# Mutating a nanobody at the surface of dihydroneopterin aldolase

The surface covered by this nanobody consists of one face of a helix, a neighbouring strand and adjoining loops, and it mixes charged side chains with small nonpolar patches. It belongs to dihydroneopterin aldolase from Alphaproteobacteria. All structures and outcomes described here are computed predictions, untested by experiment.

Target sequence: MTTRDRIFVRDFVLPAEIGIYGHEFGRTQKVRFNVTVELAGSTRGARDLTTVMSYDIVTDAIRAILARGHIQFVEMLAEEIADAVLADERAACVHVRVEKLEIIDGGVGVEIVRERRAPGG

Starting nanobody: QVQLVESGGGLVQAGASLRLSCAASGSISGSSSEVMGWYRQAPGKQRELVAAIHLGNGATNYADSVKGRFTISRDRAKNMVYLQMNSLKPEDTAVYYCNFASFYGDVLISSWGQGTQVTVSS

Here is the predicted structure of the unmutated complex.
């Protein structure tokens, strides 16, 4: 049995410079983030933040990636978020959904799942 | 407000190296949402990211066209960010700008330097 505890960020919305069409450059549009992190260790008995990965790591990574400027594709944004989260060794797997909210009355975007690669391999 | 001053640009021959410096002053907290970077703009082209460094954890990101040749680094004590540019090519010719950006809540704040010219002759 391989159960993993999870932390998550749900429905986090920020202005993002994103897209490939001319009218998307020089402006932001609302993007919604849903990120779930499967932890390598258990939260059972954890007493401080150094034992359990903070969801602040996820929200800060999203903010920092968006702060770098224009991103062409939602797929690229999702991959960068996943890579940033998996840089923390406490993260074993990450689920990332990125949705543009201004294309239709609803969301369009991408959802990816990425696992930490085994060392040496 | 964050203020940025670039230096180190100039005219060099292809294959040479340059090191750009960016001195940052003002309210920099070192939070994980703060990013500094180098961007460049060649005549008739849009400004593009060259390299960025996250001030919280030191993580870096590079444009594909400069990977392996350029290195971004920082000196936390002096609030300095550097761009080491090796194996320069004529297509690296551009005005290079230092940038600071961070979110305050849901608001993105960014500051730009004045730019420093890099010209690479063949």
């Amino acid at each position: 049995m391989t159960t993993r505890d999870r932390i998550f960020v749900r429905d986090f919305v920020l202005p993002a410079e994103i897209g490939i069409y001319g009218h998307e450059f020089g402006r932001t549009q609302k993007v919604r983030f849903n990120v779930t992190v499967e932890l390598a260790g258990s939260t059972r008995g954890a007493r401080d933040l150094t034992t359990v990965m903070s969801y602040d790591i996820v929200t800060d990574a999203i903010r920092a990636i968006l702060a770098r400027g224009h991103i062409q594709f939602v797929e690229m944004l999702a991959e960068e978020i996943a890579d940033a989260v998996l840089a923390d060794e406490r993260a074993a797997c990450v689920h990332v959904r990125v949705e543009k909210l201004e294309i239709i009355d609803g969301g369009v975007g991408v959802e990816i799942v990425r696992e930490r690669r085994a060392p040496g391999g | 407000q964050v203020q940025l001053v670039e230096s180190g640009g100039g005219l060099v021959q292809a294959g040479a190296s340059l090191r750009l410096s960016c001195a940052a002053s003002g309210s920099i907290s070192g939070s994980s949402s703060e990013v500094m970077g180098w961007y460049r703009q060649a005549p008739g082209k849009q400004r593009e990211l060259v390299a960025a460094i996250h001030l919280g954890n030191g993580a870096t990101n590079y444009a594909d066209s400069v990977k392996g040749r350029f290195t971004i680094s920082r000196d936390r004590a002096k609030n300095m960010v550097y761009l080491q540019m090796n194996s320069l090519k004529p297509e690296d010719t551009a005005v290079y700008y230092c940038n600071f950006a961070s979110f305050y809540g849901d608001v993105l704040i960014s500051s730009w330097g004045q730019g420093t010219q890099v010209t690479v002759s063949s």

Residues are numbered sequentially along each chain, without an antibody numbering scheme. At the outset, binder Val35 in CDR1 lies against target Ala64, Ala67 and Arg68 on the helix, while Phe103 in CDR3 bridges target Leu14 and Pro15 on the strand and Arg63 and Leu66 on the helix. Each mutant is built on, and compared with, the baseline, meaning the best design so far.

## Ser33→Met + His54→Phe

The Ser33→Met + His54→Phe mutant is predicted to lose much of its affinity for the target. In the baseline, Ser33 in CDR1 rests on target Arg63, and His54 in CDR2 on target Ala64. Both replacements are larger and more hydrophobic, but the mutant cannot be placed reliably on the target, so the cause is unresolved.

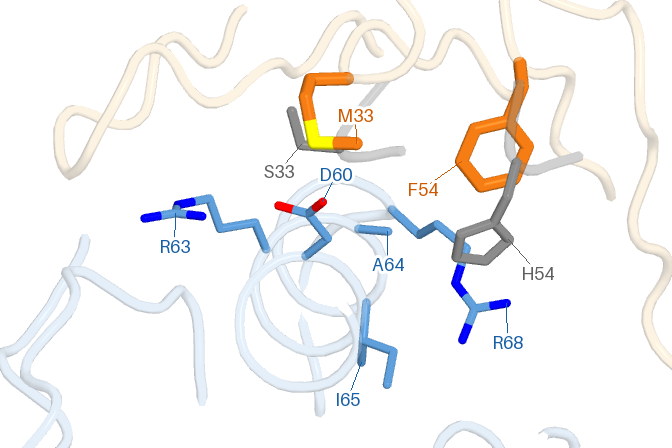
Ser33→Met + His54→Phe near target Asp60, Arg63 and Ala64, with old side chains gray, new ones orange and target residues blue. Each close-up shows one of several predicted models, with close polar atoms joined by dashes; the text counts only contacts that most of the models share.

## Ser33→Arg + Leu108→Gln

With Ser33→Arg + Leu108→Gln, the modelled interaction weakens greatly, and no dependable binding geometry emerges. Arginine brings a positive charge close to target Arg63, while glutamine replaces a nonpolar CDR3 contact with target Ala67. Either could be costly.

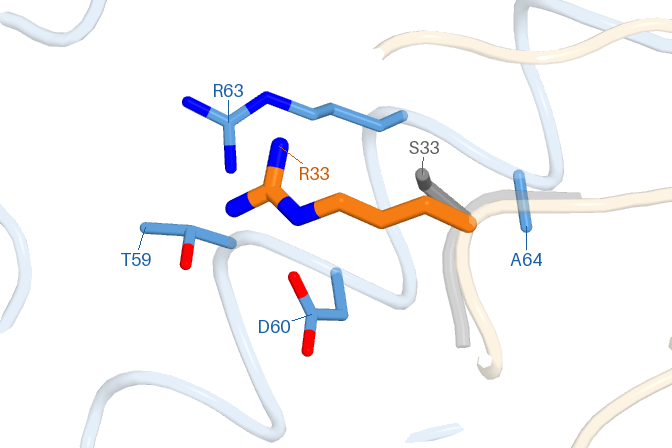
Ser33→Arg superposed on the baseline pose, beside target Asp60, Arg63 and Ala64.

## Ala101→Gly + Asp106→Asn

In a word, the prediction for Ala101→Gly + Asp106→Asn is better. Both positions lie in CDR3. Asp106 only grazes the target strand, whereas the neutral Asn106 settles against target Leu14 and hydrogen-bonds to Arg63. Gly101 gives up most of the contact with target Ala67. Elsewhere, binder Tyr39 gains packing against target Arg68, while Ser32 and Ser33 lose their hold on target Asp60 and Arg63, respectively. The asparagine contacts are a plausible source of the gain, though not an isolated one. Both mutations enter the baseline.

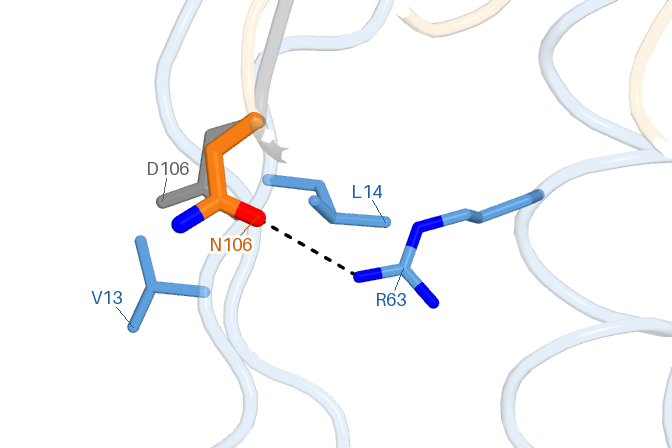
Asp106→Asn with target Val13, Leu14 and Arg63.

## Asn99→Glu + Ser110→Val

Affinity is expected to fall sharply with Asn99→Glu + Ser110→Val, which has no reliable pose. In CDR3, Asn99 skims target Ala67 to Gly69, and Ser110 hydrogen-bonds to target Glu17. Valine cannot reproduce that bond, and glutamate adds a charge that may be hard to accommodate.

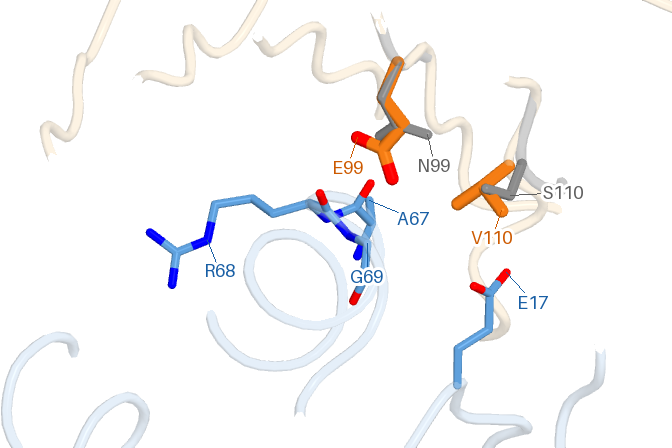
Asn99→Glu + Ser110→Val superposed on the baseline pose, near target Glu17 and Ala67 to Gly69.

## Asn61→Gln + Gly101→Leu + Ser110→Asn

The interaction made by Asn61→Gln + Gly101→Leu + Ser110→Asn is computed to be far weaker, and its geometry is uncertain. Baseline Asn61 in CDR2 lies against target Arg68 and hydrogen-bonds to it. Lengthening both this residue and Ser110 may misalign their polar groups, while leucine may crowd target Ala67.

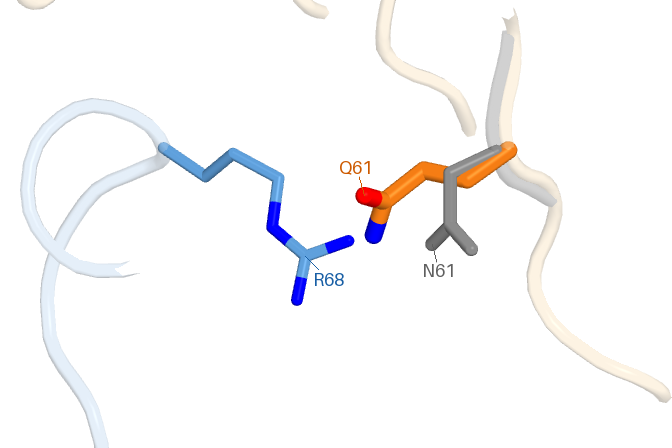
Asn61→Gln superposed on the baseline pose, beside target Arg68.

## Ser33→Ala + Gly101→Thr + Phe103→Asn

Ser33→Ala + Gly101→Thr + Phe103→Asn is, in short, predicted to be much worse, with no well-defined complex. Positions 33 and 101 only brush target Ala67 in the baseline, but Phe103 covers target Leu14, Pro15, Arg63 and Leu66. Exchanging that ring for a small amide is the likeliest of the causes.

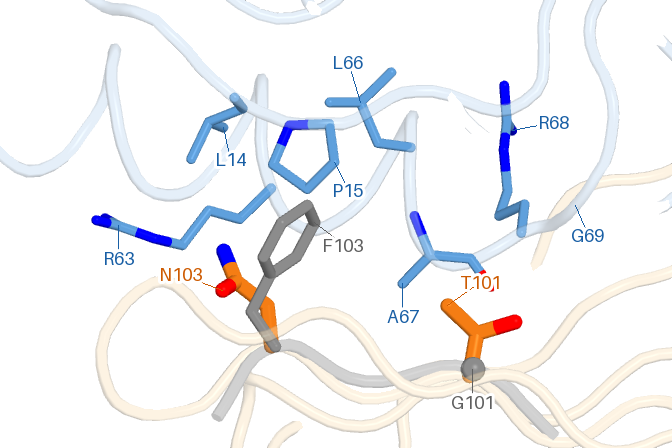
Phe103→Asn + Gly101→Thr superposed on the baseline pose, near target Leu14, Pro15, Arg63, Leu66 and Ala67.

## Ser110→Arg

The Ser110→Arg mutant is predicted to gain substantial affinity. The serine hydrogen bond to target Glu17 becomes a salt bridge, and the arginine also hydrogen-bonds to the backbone of target Leu66 and Ala67. Carbonyl groups at the end of a helix often lack partners, so a long, positively charged donor probably suits this site, serving them and the carboxylate together. Binder Tyr39 loses its packing against target Arg68, but the gain belongs to this single mutation, and Arg110 is carried forward.

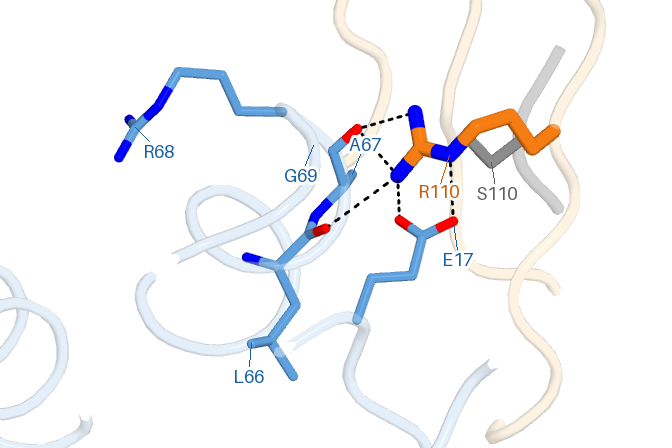
Ser110→Arg with target Glu17, Leu66 and Ala67.

## Gly101→Phe + Ser102→Leu + Arg110→Leu

Under Gly101→Phe + Ser102→Leu + Arg110→Leu, the modelled interaction loses much of its strength, and no trustworthy pose is found. Leucine at 110 can supply neither the salt bridge nor the backbone hydrogen bonds. The other mutations add bulk where small CDR3 residues had just reached target Ala67.

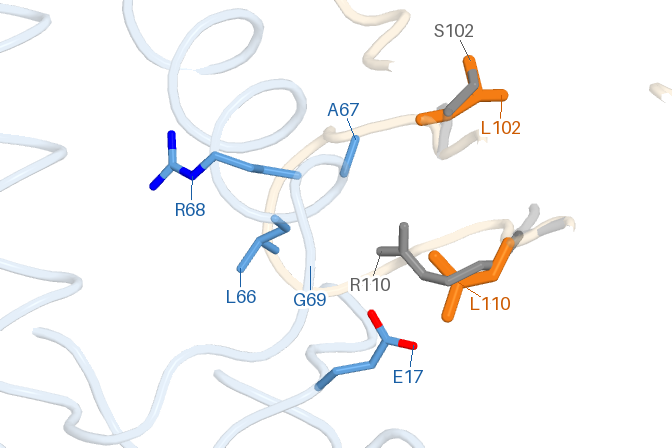
Arg110→Leu + Ser102→Leu superposed on the baseline pose, near target Glu17, Leu66 and Ala67.

## His54→Leu + Arg110→Phe

The predicted verdict on His54→Leu + Arg110→Phe is much worse. Leu54 preserves the contact with target Ala64, but Phe110 trades the polar bonds of arginine for packing against target Ala67 and Gly69. The nanobody shifts, losing the backbone hydrogen bond from its Gly105 to target Arg63 and the contacts of its Asn106 and Leu108 with target Leu14 and Glu17. Nonpolar contact at 110 seems a poor substitute for charge.

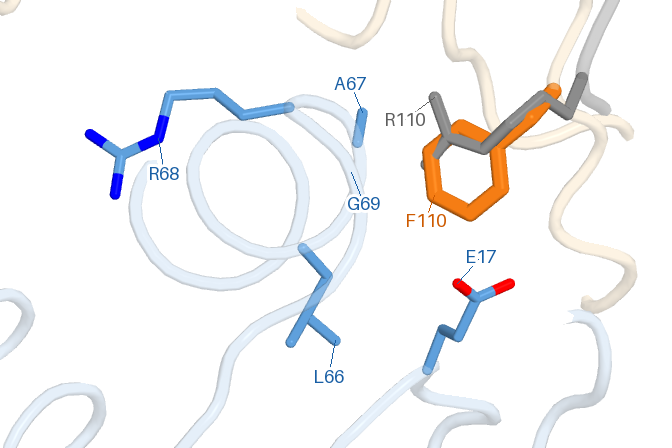
Arg110→Phe with target Glu17, Ala67 and Gly69.

## Ser33→Ile + Ser102→Gly + Tyr104→Lys

The Ser33→Ile + Ser102→Gly + Tyr104→Lys mutant is expected to gain affinity. Where serine merely skims the helix, the branched Ile33 lies against target Asp60, Arg63 and Ala64. In CDR3, Gly102 remains marginal to target Ala67, and position 104 has no persistent contact before or after. Binder Phe103 extends onto target Ala67, while binder Gln46 and His54 lose packing against target Phe25 and Ala64. Isoleucine offers the most direct explanation, although its effect is not separable. All three mutations join the baseline.

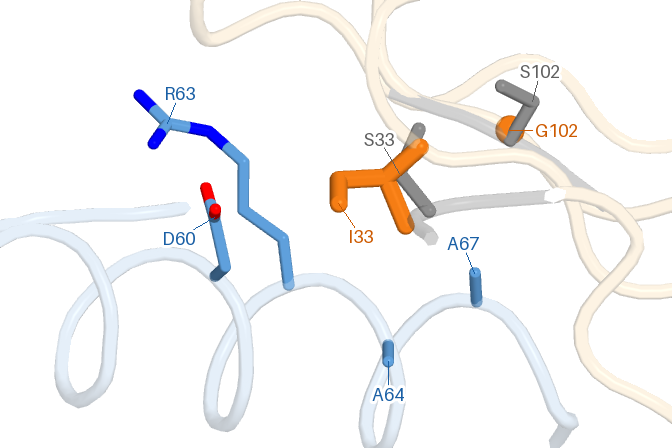
Ser33→Ile + Ser102→Gly with target Asp60, Arg63, Ala64 and Ala67.

## Phe103→Trp

The interaction made by Phe103→Trp keeps roughly the predicted strength of the baseline. Tryptophan covers target Leu14, Pro15, Arg63 and Leu66 as before, adding a hydrogen bond to the Arg63 backbone but losing the Ala67 contact. The patch appears to accept either ring, and Phe103 stays.

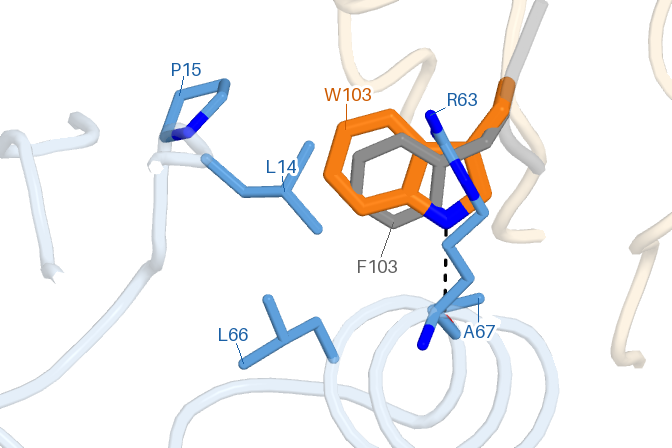
Phe103→Trp with target Leu14, Pro15, Arg63, Leu66 and Ala67.

## Val35→Thr + Ala52→Trp + Gly101→His

Put briefly, Val35→Thr + Ala52→Trp + Gly101→His is computed to be far worse. The more polar Thr35 retains target Arg68 but loses Ala64 and Ala67. Trp52 in CDR2 meets Arg68, as alanine did, and His101 reaches target Ala67 and Gly69. Binder His54 and Arg110 gain packing, but Ile33 leaves target Asp60, and Leu49 and Asn61 leave target Arg68. The added bulk may disturb a close fit along the helix.

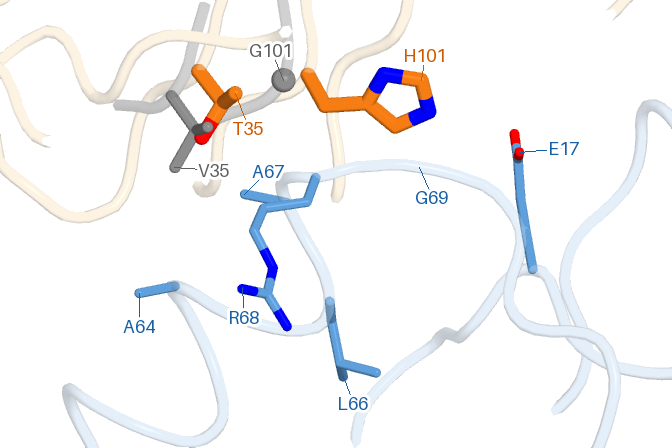
Val35→Thr + Gly101→His with target Ala64, Ala67, Arg68 and Gly69.

## Ser31→Tyr + His54→Glu

The Ser31→Tyr + His54→Glu mutant is predicted to keep about the same affinity. Position 31 in CDR1 has no lasting target contact with either side chain, and Glu54, like histidine, only grazes target Ala64. Their peripheral placement probably explains the tolerance, and neither is retained.

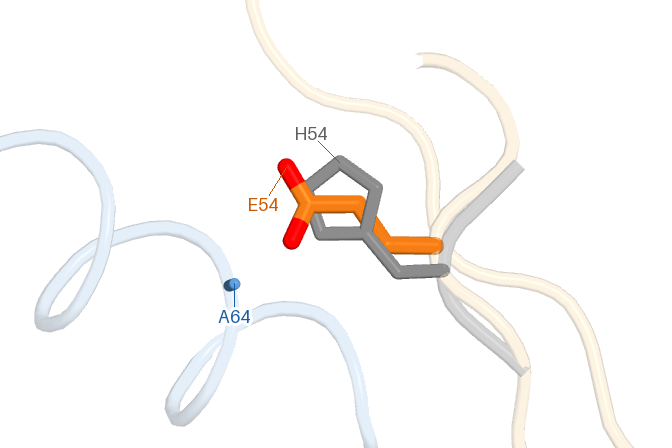
His54→Glu beside target Ala64.

## Arg110→Gln

With Arg110→Gln, the computed interaction weakens markedly. Glutamine is polar but shorter and uncharged, and the salt bridge and backbone hydrogen bonds give way to glancing contact with target Glu17, Leu66, Ala67 and Gly69. Binder Leu108 also loses target Glu17. New contacts from framework Tyr39 to target Gly69 and the His70 backbone do not compensate. This single mutation suggests that polarity alone is insufficient at 110.

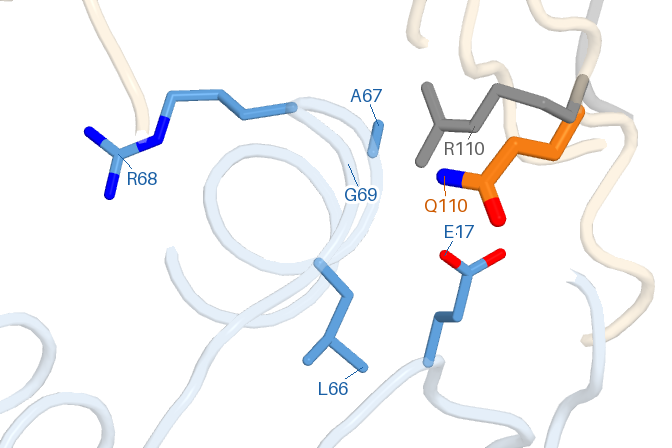
Arg110→Gln with target Glu17, Leu66, Ala67 and Gly69.

## Ala52→Leu + Leu108→Glu

The prediction for Ala52→Leu + Leu108→Glu is simply much worse, with no settled binding mode. In the baseline, Ala52 rests against target Arg68 and Leu108 against target Glu17. Leucine may overfill the first site, and glutamate would bring like charges together at the second.

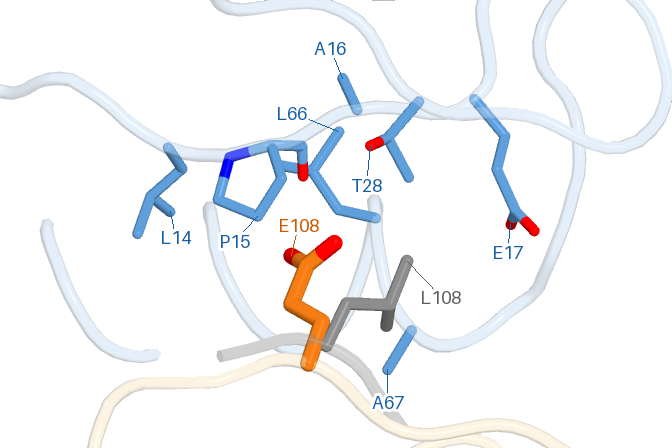
Leu108→Glu superposed on the baseline pose, near target Pro15, Glu17 and Thr28.

## Val35→Glu + Asn61→Leu + Asn99→Glu

A large loss of affinity is expected for Val35→Glu + Asn61→Leu + Asn99→Glu. Glu35 and Leu61 still meet target Arg68, and Glu99 remains marginal, but neither glutamate forms a salt bridge with it. Position 35 loses target Ala64 and Ala67, binder Leu49 and Ala52 lose Arg68, and Phe103 loses Ala67. Placing a charge over the target's alanines may be the main cost.

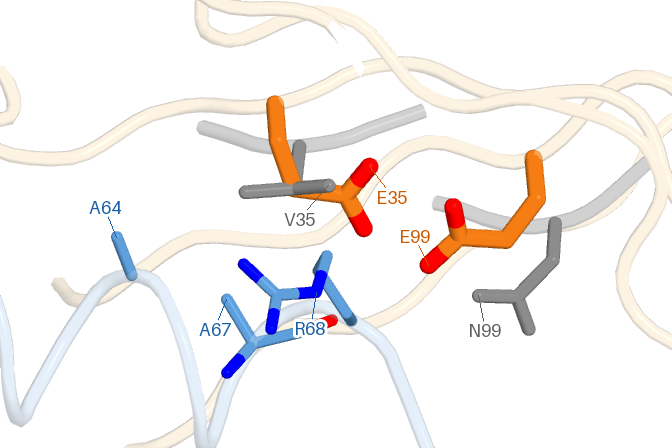
Val35→Glu + Asn99→Glu with target Ala64, Ala67 and Arg68.

## Val107→Glu

The modelled interaction of Val107→Glu is about as strong as that of the baseline. Neither side chain at this CDR3 position makes a stable target contact, which probably explains why the charge is tolerated. Val107 remains.

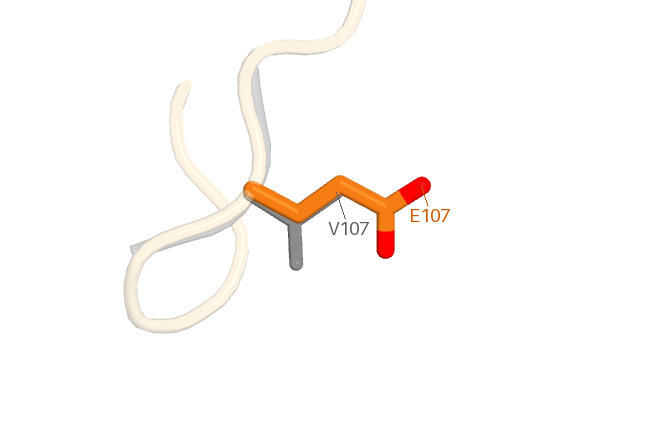
Val107→Glu, with no target residue near enough to be drawn.

## What the target asks of a binder

The best design carries Ser33→Ile + Ala101→Gly + Ser102→Gly + Tyr104→Lys + Asp106→Asn + Ser110→Arg. It is predicted to bind far better than the starting nanobody, through a confidently modelled interface.

Final nanobody: QVQLVESGGGLVQAGASLRLSCAASGSISGSSIEVMGWYRQAPGKQRELVAAIHLGNGATNYADSVKGRFTISRDRAKNMVYLQMNSLKPEDTAVYYCNFGGFKGNVLIRSWGQGTQVTVSS

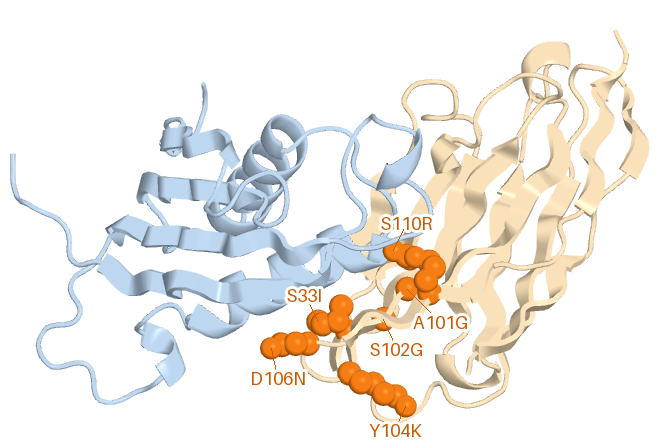
The final complex, with the target pale blue, the binder pale orange and side chains that differ from the start as orange spheres.

The predictions most clearly favor arginine at binder position 110, linking target Glu17 to the backbone of Leu66 and Ala67. They also favor an aromatic ring at 103, either phenylalanine or tryptophan, over target Leu14, Pro15, Arg63 and Leu66. Nearby, binder Asn106 and the Gly105 backbone hydrogen-bond to target Arg63, and binder Leu108 lies against target Glu17.

Along the helix, the favored arrangement is branched, nonpolar Ile33 and Val35 over the face around target Ala64, with binder Leu49, Ala52 and Asn61 around target Arg68 and Tyr39 hydrogen-bonded to its backbone. Binder positions 31, 54 and 107 tolerate some change without predicted benefit.

Above all, the predictions argue against an uncharged residue at 110. They also disfavor losing the ring at 103, polar residues at 35 or 108, glutamate at 99, and added bulk at 52, 101 or 102, although these warnings are less certain because each comes from mutants carrying several changes.